# Reshaping a nanobody against carbon monoxide dehydrogenase subunit G

The target is carbon monoxide dehydrogenase subunit G from Bacillaceae: MKINYEYTFGLPRNIVWKYLMDKVVLRKAIPGCRTFVERSKGVYEAEVEISIGPLQDVFTLEIRIDHLKPPSSYRMYMKGKGNVGEINGTADMLLQELGSSTIVNCLAEAQVSGALALLGQRILESGAKKILDSFFQTVEKEIKGTIYQTRKSGR

The starting nanobody is: EVQLVESGGRLVRTGGSLRLSCAASGFTKRSFAMGWFRQAPGKEREVVAAIGPVEGTTWHADFVKGRFTISRDNAKNTVYLQMNSLKPEDTAVYYCAAFTDDPGGGGGEYSKYWGQGTQVTVSS

Here is the predicted structure of the unmutated complex.
């Protein structure tokens, strides 16, 4: 399946880039994340609870980020294994600055197997969009919370 | 109104066979993914088998592979679970579930429907 997703941050691009690369923020922003460990630079392993349609499972994810061109683009590779199937995907991430805002475009492509493959394209795409919405909204909240805390405390 | 009605659950001996049925009604389109789930006392609900909206596409969990078979009769709007070589570990309430993400269903993202469940008890 293919997904074209866009999110606009009310924040400068260099700030958005910094926090999208921050593993503490990533752990907090991934919906259903139970564990999140950096195995080596840009390589992560996570356990994540995923619910799509009637299927609910805990997936072991392997995530690799490379092709970094700070502060504008990177590529992500993901492999997920669970009882209800496997997920293999890539996403190209592009950050574009527009005034004081940042537009993030995510062009993702994924293959699913097992019971996940039986759900149909519309259910899978809807589930993926919800996950991306939650992720980016939480990243923005975390950035804004951190900035407020820094100004308040002088840190 | 979408309704799913399970039937066929009962007490059987270890090694026995049982067929569960799930009659579906109230769908405006008859294209939906369906599955069988089970919940044993003190355990979380787990998926057993699933069947896609496209005929002939099925999936079975590893713990029932070779013993259970999901099938669909579109003429009767019914999904079945054939359960063979039953074990005491298969004792649970079995639920039928259906999904539809029908564009004609309004602005909702998807709909999830559950039956009331049917008890399967496997004695030693």
């Amino acid at each position: 399946m293919k997904i074209n997703y866009e999110y606009t941050f009310g924040l400068p691009r260099n700030i958005v880039w910094k926090y999208l690369m921050d593993k503490v923020v990533l752990r907090k922003a991934i919906p259903g994340c139970r564990t999140f460990v950096e195995r080596s630079k840009g390589v992560y392993e996570a356990e994540v609870e995923i619910s799509i349609g009637p299927l609910q499972d805990v997936f072991t994810l392997e995530i690799r980020i490379d092709h970094l061109k700070p502060p504008s683009s990177y590529r992500m590779y993901m492999k997920g294994k669970g009882n209800v199937g496997e997920i293999n995907g890539t996403a190209d991430m592009l950050l574009q600055e527009l005034g004081s805002s940042t537009i993030v475009n995510c062009l993702a492509e994924a293959q699913v197997s097992g019971a996940l493959a039986l759900l149909g394209q519309r259910i899978l795409e809807s589930g993926a969009k919800k996950i991306l919405d939650s992720f980016f909204q939480t990243v923005e909240k975390e950035i804004k919370g951190t900035i407020y805390q820094t100004r308040k405390s002088g840190r | 109104e979408v309704q799913l009605v399970e039937s066929g659950g009962r007490l059987v001996r270890t090694g026995g066979s049982l067929r569960l049925s799930c009659a579906a009604s109230g769908f405006t389109k008859r294209s939906f993914a369906m599955g069988w789930f089970r919940q044993a006392p003190g355990k979380e609900r787990e998926v057993v088998a699933a069947i896609g909206p496209v005929e002939g596409t099925t999936w079975h969990a590893d713990f029932v592979k070779g013993r259970f078979t999901i099938s669909r009769d579109n003429a009767k709007n019914t999904v079945y679970l054939q359960m063979n070589s039953l074990k005491p570990e298969d004792t649970a309430v079995y639920y039928c579930a259906a999904f539809t993400d029908d564009p004609g269903g309004g602005g909702g993202e998807y709909s999830k429907y559950w039956g009331q469940g049917t008890q399967v008890t496997v004695s030693s």

Residues are numbered sequentially along each chain, not by an antibody scheme. Nothing here is measured; all structures and outcomes are predictions.

The target site joins a largely nonpolar surface, including Pro54, Leu55, Val84 and the helical residues Ala115, Leu118, Leu119 and Ile123, to the polar Arg122 and Ser126. At the start, the binder's framework residues Phe37 and Val47 rest on target Leu55, CDR2 lies near Ala115 and Leu118, and CDR3 reaches from Pro54 to Arg122. All mutations are in the binder, and each design is built on the best design so far.

## Design 1: p.Gly52Ala, p.Pro53Leu and p.Trp59Leu

In CDR2, Gly52 and Pro53 graze target Leu118, while Trp59 lies against target Val84, Gly114 and Ala115. This variant is predicted to bind far less tightly than the start and is dropped. The model cannot place it reliably. Losing the tryptophan ring or crowding Leu118 could be responsible.

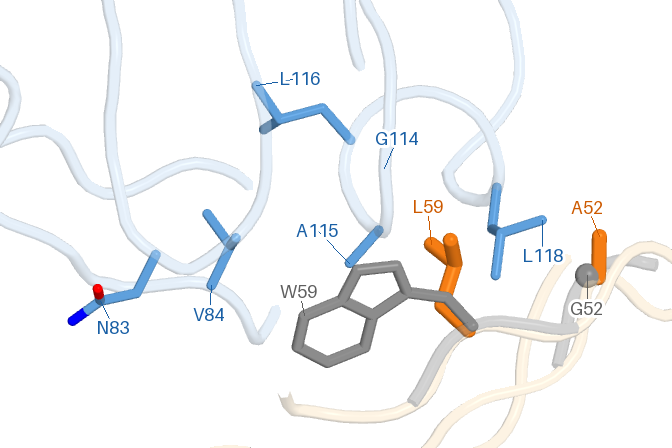
The p.Trp59Leu and p.Gly52Ala mutations are overlaid on the earlier pose, with old side chains gray, new ones orange, and target residues, including Val84, Ala115 and Leu118, blue. The close-ups each come from a single predicted structure, whose polar contacts are dashed; the description keeps to bonds found in a majority of the models.

## Design 2: p.Phe99Glu

Phe99 in CDR3 nestles against target Pro54, Leu119 and Ile123. Introduced into this binder, glutamate is a large setback for predicted binding and is not kept. No dependable pose emerges, probably because a carboxylate must shed water to enter this nonpolar patch and gains no partner in return.

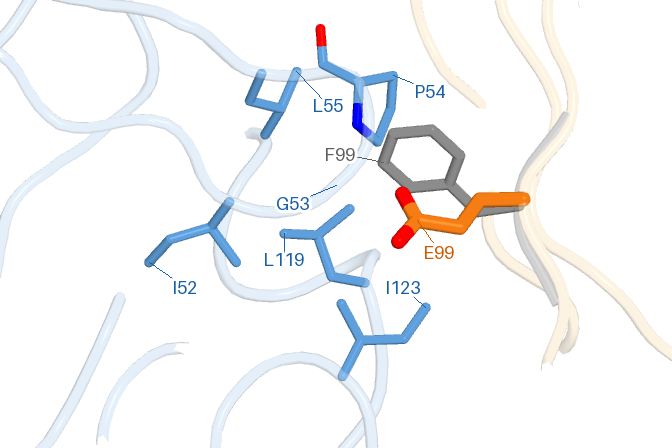
The p.Phe99Glu variant is overlaid on the earlier pose beside target Pro54, Leu119 and Ile123.

## Design 3: p.Trp59Ser

Trp59, which covers target Val84, Gly114 and Ala115, now changes alone. The model reports severely impaired binding, so tryptophan stays. The variant has no convincing placement, which suggests that a small polar side chain cannot replace the broad ring lying over this surface.

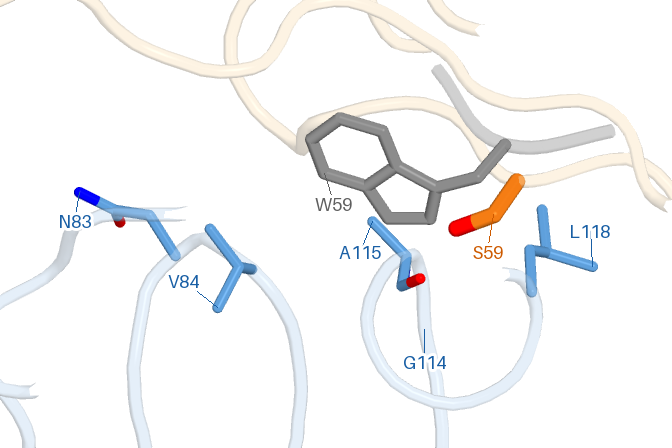
The p.Trp59Ser mutation is shown with target Val84, Gly114 and Ala115.

## Design 4: p.Lys112Glu

Lys112 in CDR3 only brushes target Gly53. In predicted binding, the glutamate variant is improved, and it becomes the best design so far. Glu112 skims target Gly53 and Pro54, contacts too faint to explain the gain.

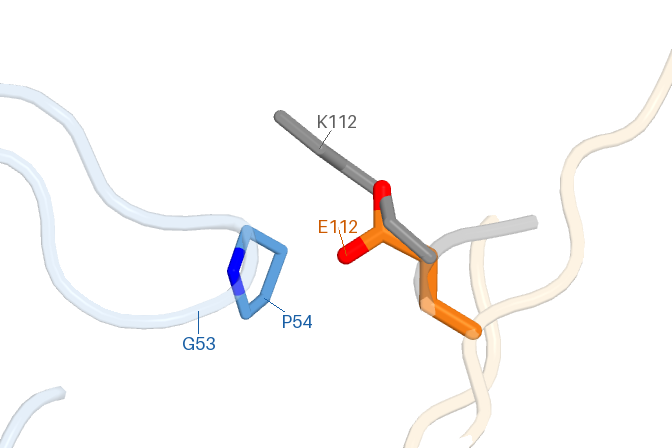
The p.Lys112Glu mutation appears beside target Gly53 and Pro54.

## Design 5: p.Ala33Ser, p.Glu55Asp and p.Thr100Gly

Ala33 in CDR1 and Thr100 in CDR3 lightly touch target Leu118 and Ile123, respectively; Glu55 in CDR2 has no lasting contact. Given these mutations, the model expects improved binding, and all three are carried forward.

Ser33 sits against target Leu118 and hydrogen-bonds to its backbone, Gly100 grazes target Leu119, and Asp55 remains unengaged. Even a hydrophobic residue offers polar backbone atoms to a small hydroxyl group. That bond is a plausible source of the gain, though the serine is not tested alone.

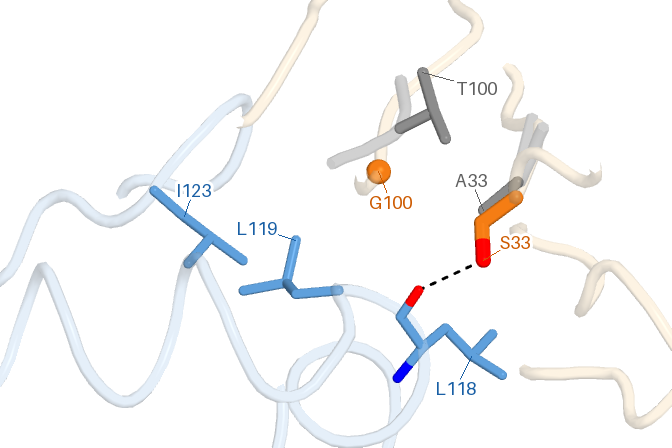
The p.Ala33Ser and p.Thr100Gly mutations are shown with target Leu118, Leu119 and Ile123.

## Design 6: p.Ser33Asp, p.Asp101Glu and p.Gly108Val

Ser33 bonds to target Leu118. In CDR3, Asp101 leans on target Arg122, and Gly108 makes a backbone hydrogen bond to it. The modelled interface after these mutations is plausibly far less stable, and they are discarded. No reliable pose remains. A charged aspartate beside Leu118, unable to donate serine's hydrogen bond, is one possible cause.

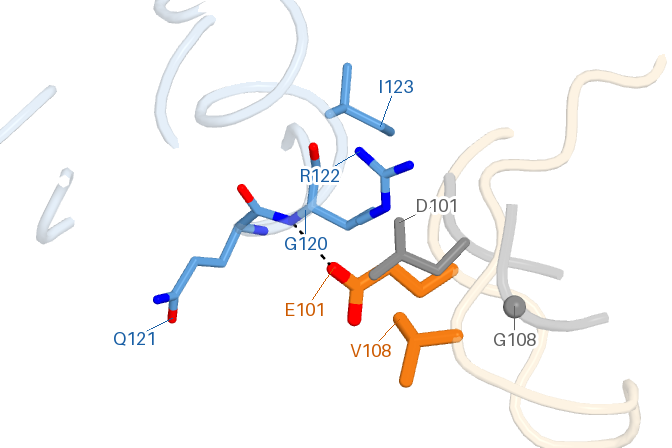
The p.Asp101Glu and p.Gly108Val mutations appear near target Gln121, Arg122 and Ile123.

## Design 7: p.Ser33Val, p.Phe99Tyr and p.Gly108Asp

Ser33 and Gly108 hydrogen-bond to target Leu118 and Arg122, while Phe99 contacts target Pro54, Leu118 and Leu119. This variant is computed to bind much less tightly than the best design so far and is set aside.

Val33 touches Leu118 without the hydrogen bond, Tyr99 retains only Pro54, and Asp108 preserves the backbone bond. Removing a useful hydroxyl at 33 and adding one near the leucines at 99 may both be costly.

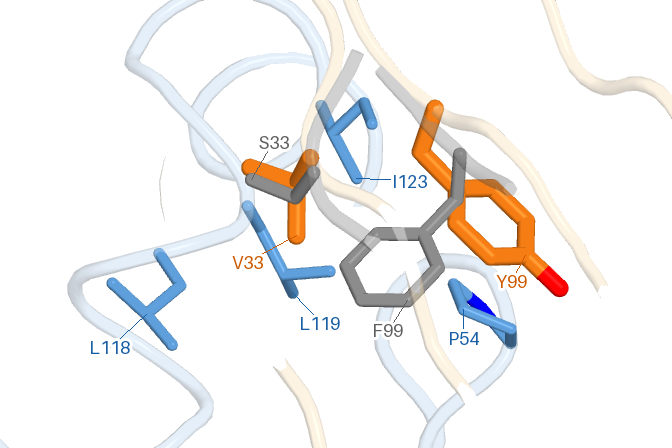
The p.Phe99Tyr and p.Ser33Val mutations are shown with target Pro54, Leu118 and Leu119.

## Design 8: p.Gly52Asn, p.Asp101Ser and p.Gly108Gln

Gly52 lies at the edge of target Leu118, and Asp101 and Gly108 both engage target Arg122. Together, these mutations are a major setback for predicted binding, and none is kept.

Asn52 and Ser101 keep similar contacts, but Gln108 loses the backbone bond, and Ser33 no longer presses against Leu118. Replacing the glycines may shift the loops, since glycine permits tight approaches and unusual backbone angles.

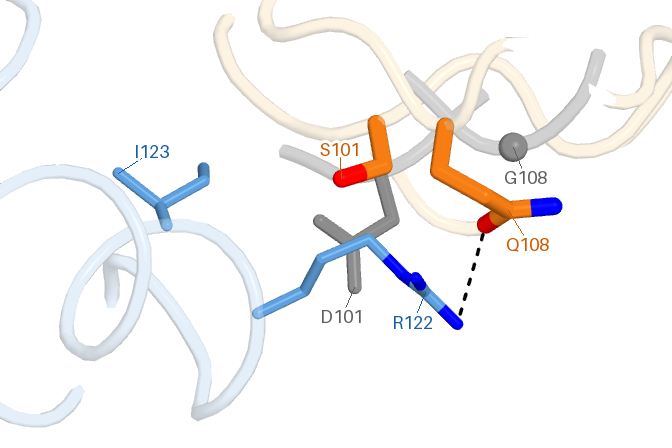
The p.Asp101Ser and p.Gly108Gln mutations appear with target Arg122 and Ile123.

## Design 9: p.Asp101Ser

Asp101, resting on target Arg122, is now replaced alone. The model reports impaired binding, so aspartate stays. Ser101 still meets Arg122, but Ser33 again loses its close fit to target Leu118. A negative charge probably suits the neighbouring arginine better. The loss is smaller than in design 8, implicating at least one of that design's glycine replacements.

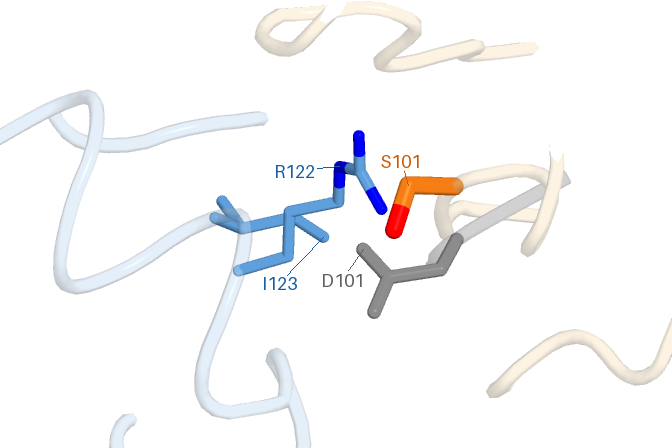
The p.Asp101Ser mutation is shown beside target Arg122 and Ile123.

## Design 10: p.Gly100Leu

Gly100 makes only glancing contact with target Leu119. In predicted binding, the leucine variant is badly impaired, and glycine is retained. Leu100 finds no steady partner, while Ser33 loses its packing with target Leu118 and Phe99 with Leu119. The added bulk apparently disturbs how nearby residues are seated.

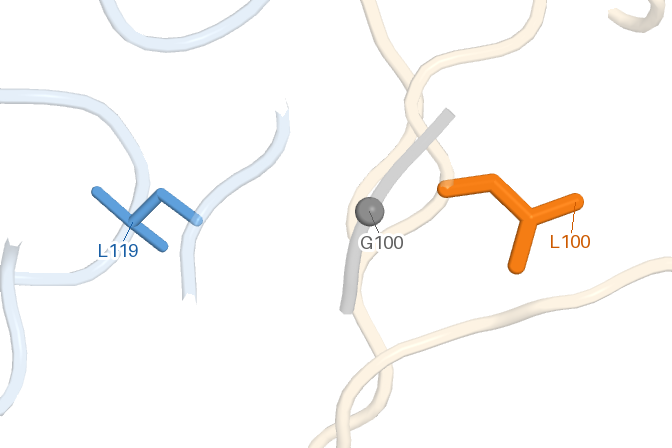
The p.Gly100Leu mutation appears with target Leu119.

## Design 11: p.Lys29Phe, p.Gly105Asp and p.Glu112Val

Lys29 in CDR1 and Gly105 in CDR3 have no persistent contacts, while Glu112 now rests on target Pro54. Given these mutations, the model expects stronger binding, making this the best design so far.

Phe29 and Asp105 remain unengaged, and Val112 keeps the Pro54 contact. Elsewhere in CDR3, Glu109 gains a backbone hydrogen bond to target Arg122, and Tyr110 settles against target Arg122 and Ser126. Valine may better match proline's nonpolar ring, and the loop may be better seated, but no single mutation can be credited.

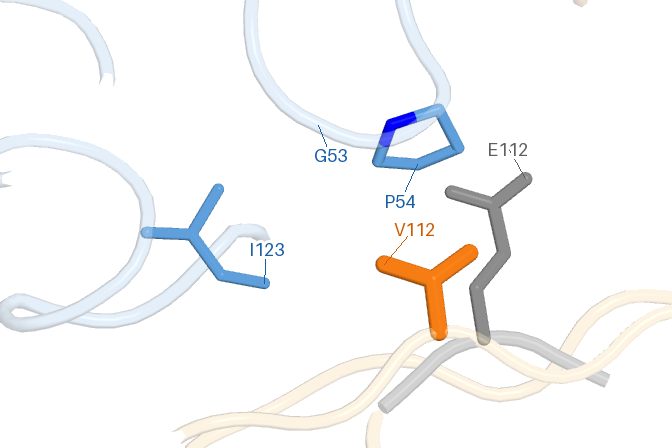
The p.Glu112Val mutation is shown with target Gly53, Pro54 and Ile123.

## Design 12: p.Ser33Tyr, p.Gly52Val and p.Glu109Trp

Ser33 bonds to target Leu118, Gly52 brushes it, and Glu109 has its backbone bond to target Arg122. The computed interface after these mutations is plausibly much less stable, so they are dropped. The model finds no trustworthy arrangement. All three side chains grow, making crowding a reasonable guess.

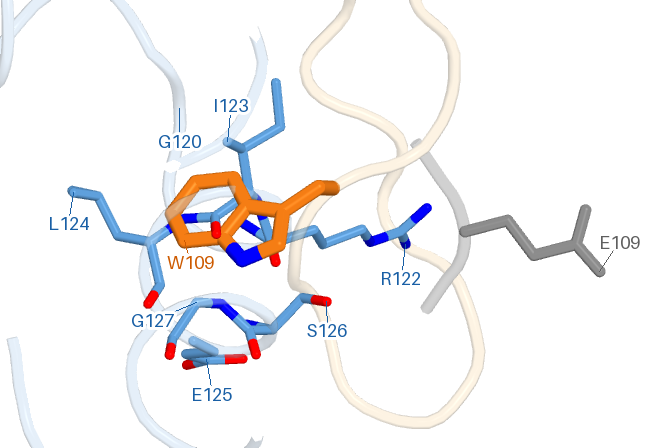
The p.Glu109Trp mutation is overlaid on the earlier pose near target Arg122, Ile123 and Ser126.

## Design 13: p.Phe99Trp, p.Asp102Tyr and p.Gly108Asp

Phe99 sits on target Pro54 and Leu119, while Asp102 and Gly108 now only skim target Arg122. This variant is predicted to bind about as tightly as the best design so far, which stays in place.

Trp99 keeps those contacts, adds target Ile123 and hydrogen-bonds to the backbone of target Leu118. Tyr102 remains marginal, Asp108 disengages, and Tyr110 loses its packing with Arg122. The patch seems to accept a larger aromatic ring, with gains and losses perhaps cancelling.

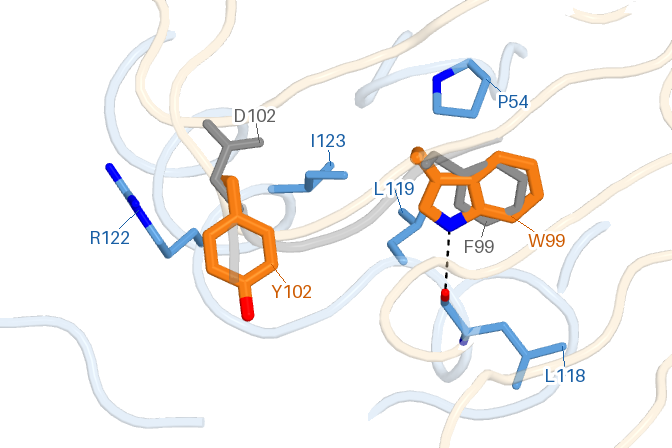
The p.Phe99Trp and p.Asp102Tyr mutations appear with target Pro54, Leu118, Leu119 and Arg122.

## Design 14: p.Gly108Asp

Gly108, in faint contact with target Arg122, changes alone. Introduced here, aspartate is neutral for predicted binding and is not adopted. It makes no steady contact, so little seems to be at stake. This hints that design 7 suffers from its other mutations, although the surrounding sequence differs.

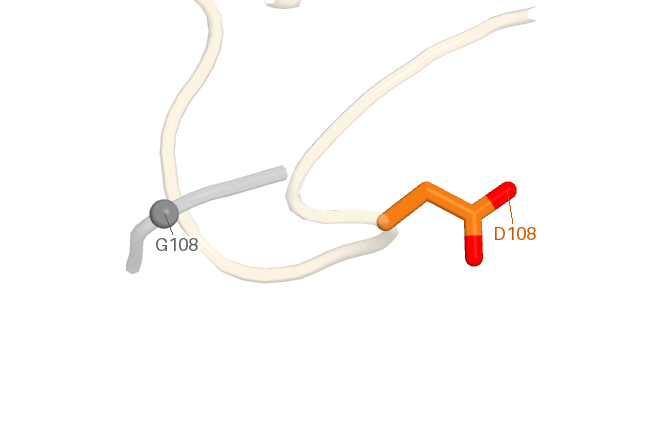
The p.Gly108Asp mutation is shown with the old binder overlaid on the new pose and no target residue near enough to draw.

## Design 15: p.Ser33Arg, p.Asp105Pro and p.Glu109Met

Ser33 and Glu109 hydrogen-bond to target Leu118 and Arg122; Asp105 has no regular partner. The model reports impaired binding, and the mutations are left behind.

Arg33 contacts target Leu118 and Leu119 and bonds to both backbones, and Phe99 gains target Ile123, but Met109 loses the Arg122 bond. That loss, a proline-stiffened loop or a charge among the leucines could outweigh the added contacts.

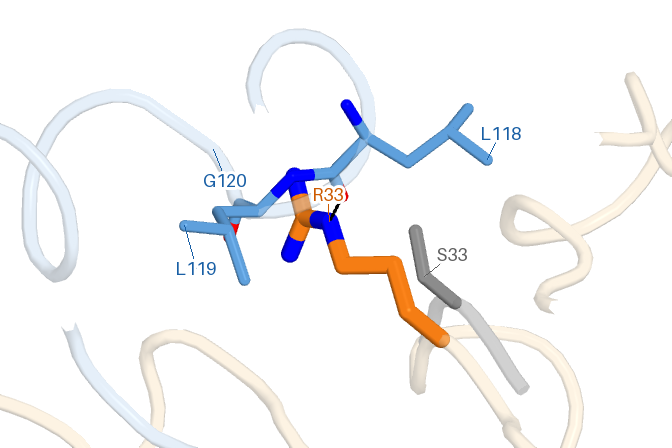
The p.Ser33Arg mutation appears beside target Leu118, Leu119 and Gly120.

## Design 16: p.Ser33Ile, p.Ala50Lys and p.Gly52Phe

Ser33 bonds to target Leu118, which Ala50 and Gly52 in CDR2 lightly touch. In predicted binding, this variant is greatly impaired, and it is discarded. Its placement is uncertain; three bulky side chains probably leave Leu118 too little room.

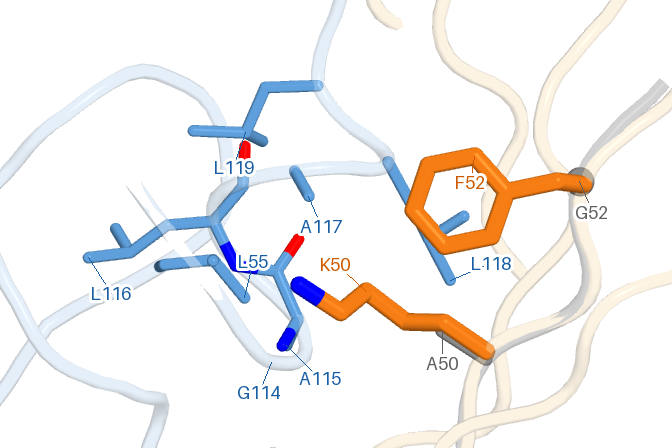
The p.Ala50Lys and p.Gly52Phe mutations are overlaid on the earlier pose near target Leu55, Ala115 and Leu118.

## The final design

Design 11 is the overall best, with predicted binding far better than the start. It carries p.Lys29Phe, p.Ala33Ser, p.Glu55Asp, p.Thr100Gly, p.Gly105Asp and p.Lys112Val, and its interface is modelled with confidence.

Its sequence is: EVQLVESGGRLVRTGGSLRLSCAASGFTFRSFSMGWFRQAPGKEREVVAAIGPVDGTTWHADFVKGRFTISRDNAKNTVYLQMNSLKPEDTAVYYCAAFGDDPGDGGGEYSVYWGQGTQVTVSS

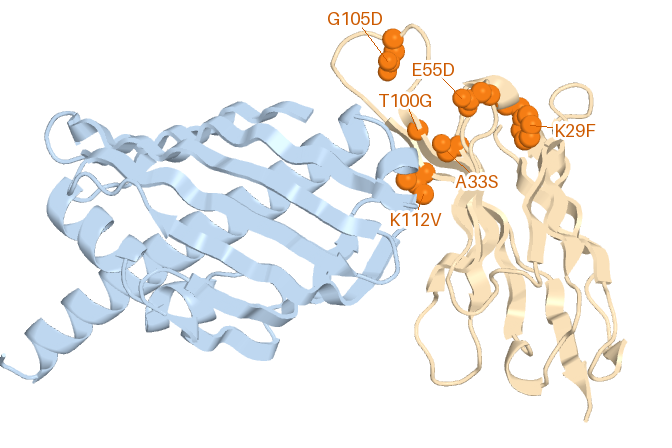
The final complex has the target pale blue, the binder pale orange, and side chains that differ from the start as orange spheres.

## What this target wants from a binder

The predictions favor large aromatic residues on the nonpolar surface: Trp59 over target Val84, Gly114 and Ala115, and phenylalanine, or possibly tryptophan, at binder position 99 against target Pro54 and Leu119. The binder's Phe37, Val47, Val112 and Trp114 add hydrophobic cover around target Pro54 and Leu55.

Near target Leu118 and Leu119, they favor small binder residues: Ser33 with its hydrogen bond, Gly100, and probably Ala50 and Gly52, which change only alongside other mutations. Target Arg122 is well served by the binder's acidic Asp101, the backbone bond from Glu109, and Tyr110, which also hydrogen-bonds to target Ser126.

The predictions argue against shrinking binder position 59, placing an acid at 99, enlarging 100, neutralizing 101 or crowding target Leu118. Extra contacts alone do not guarantee better predicted binding.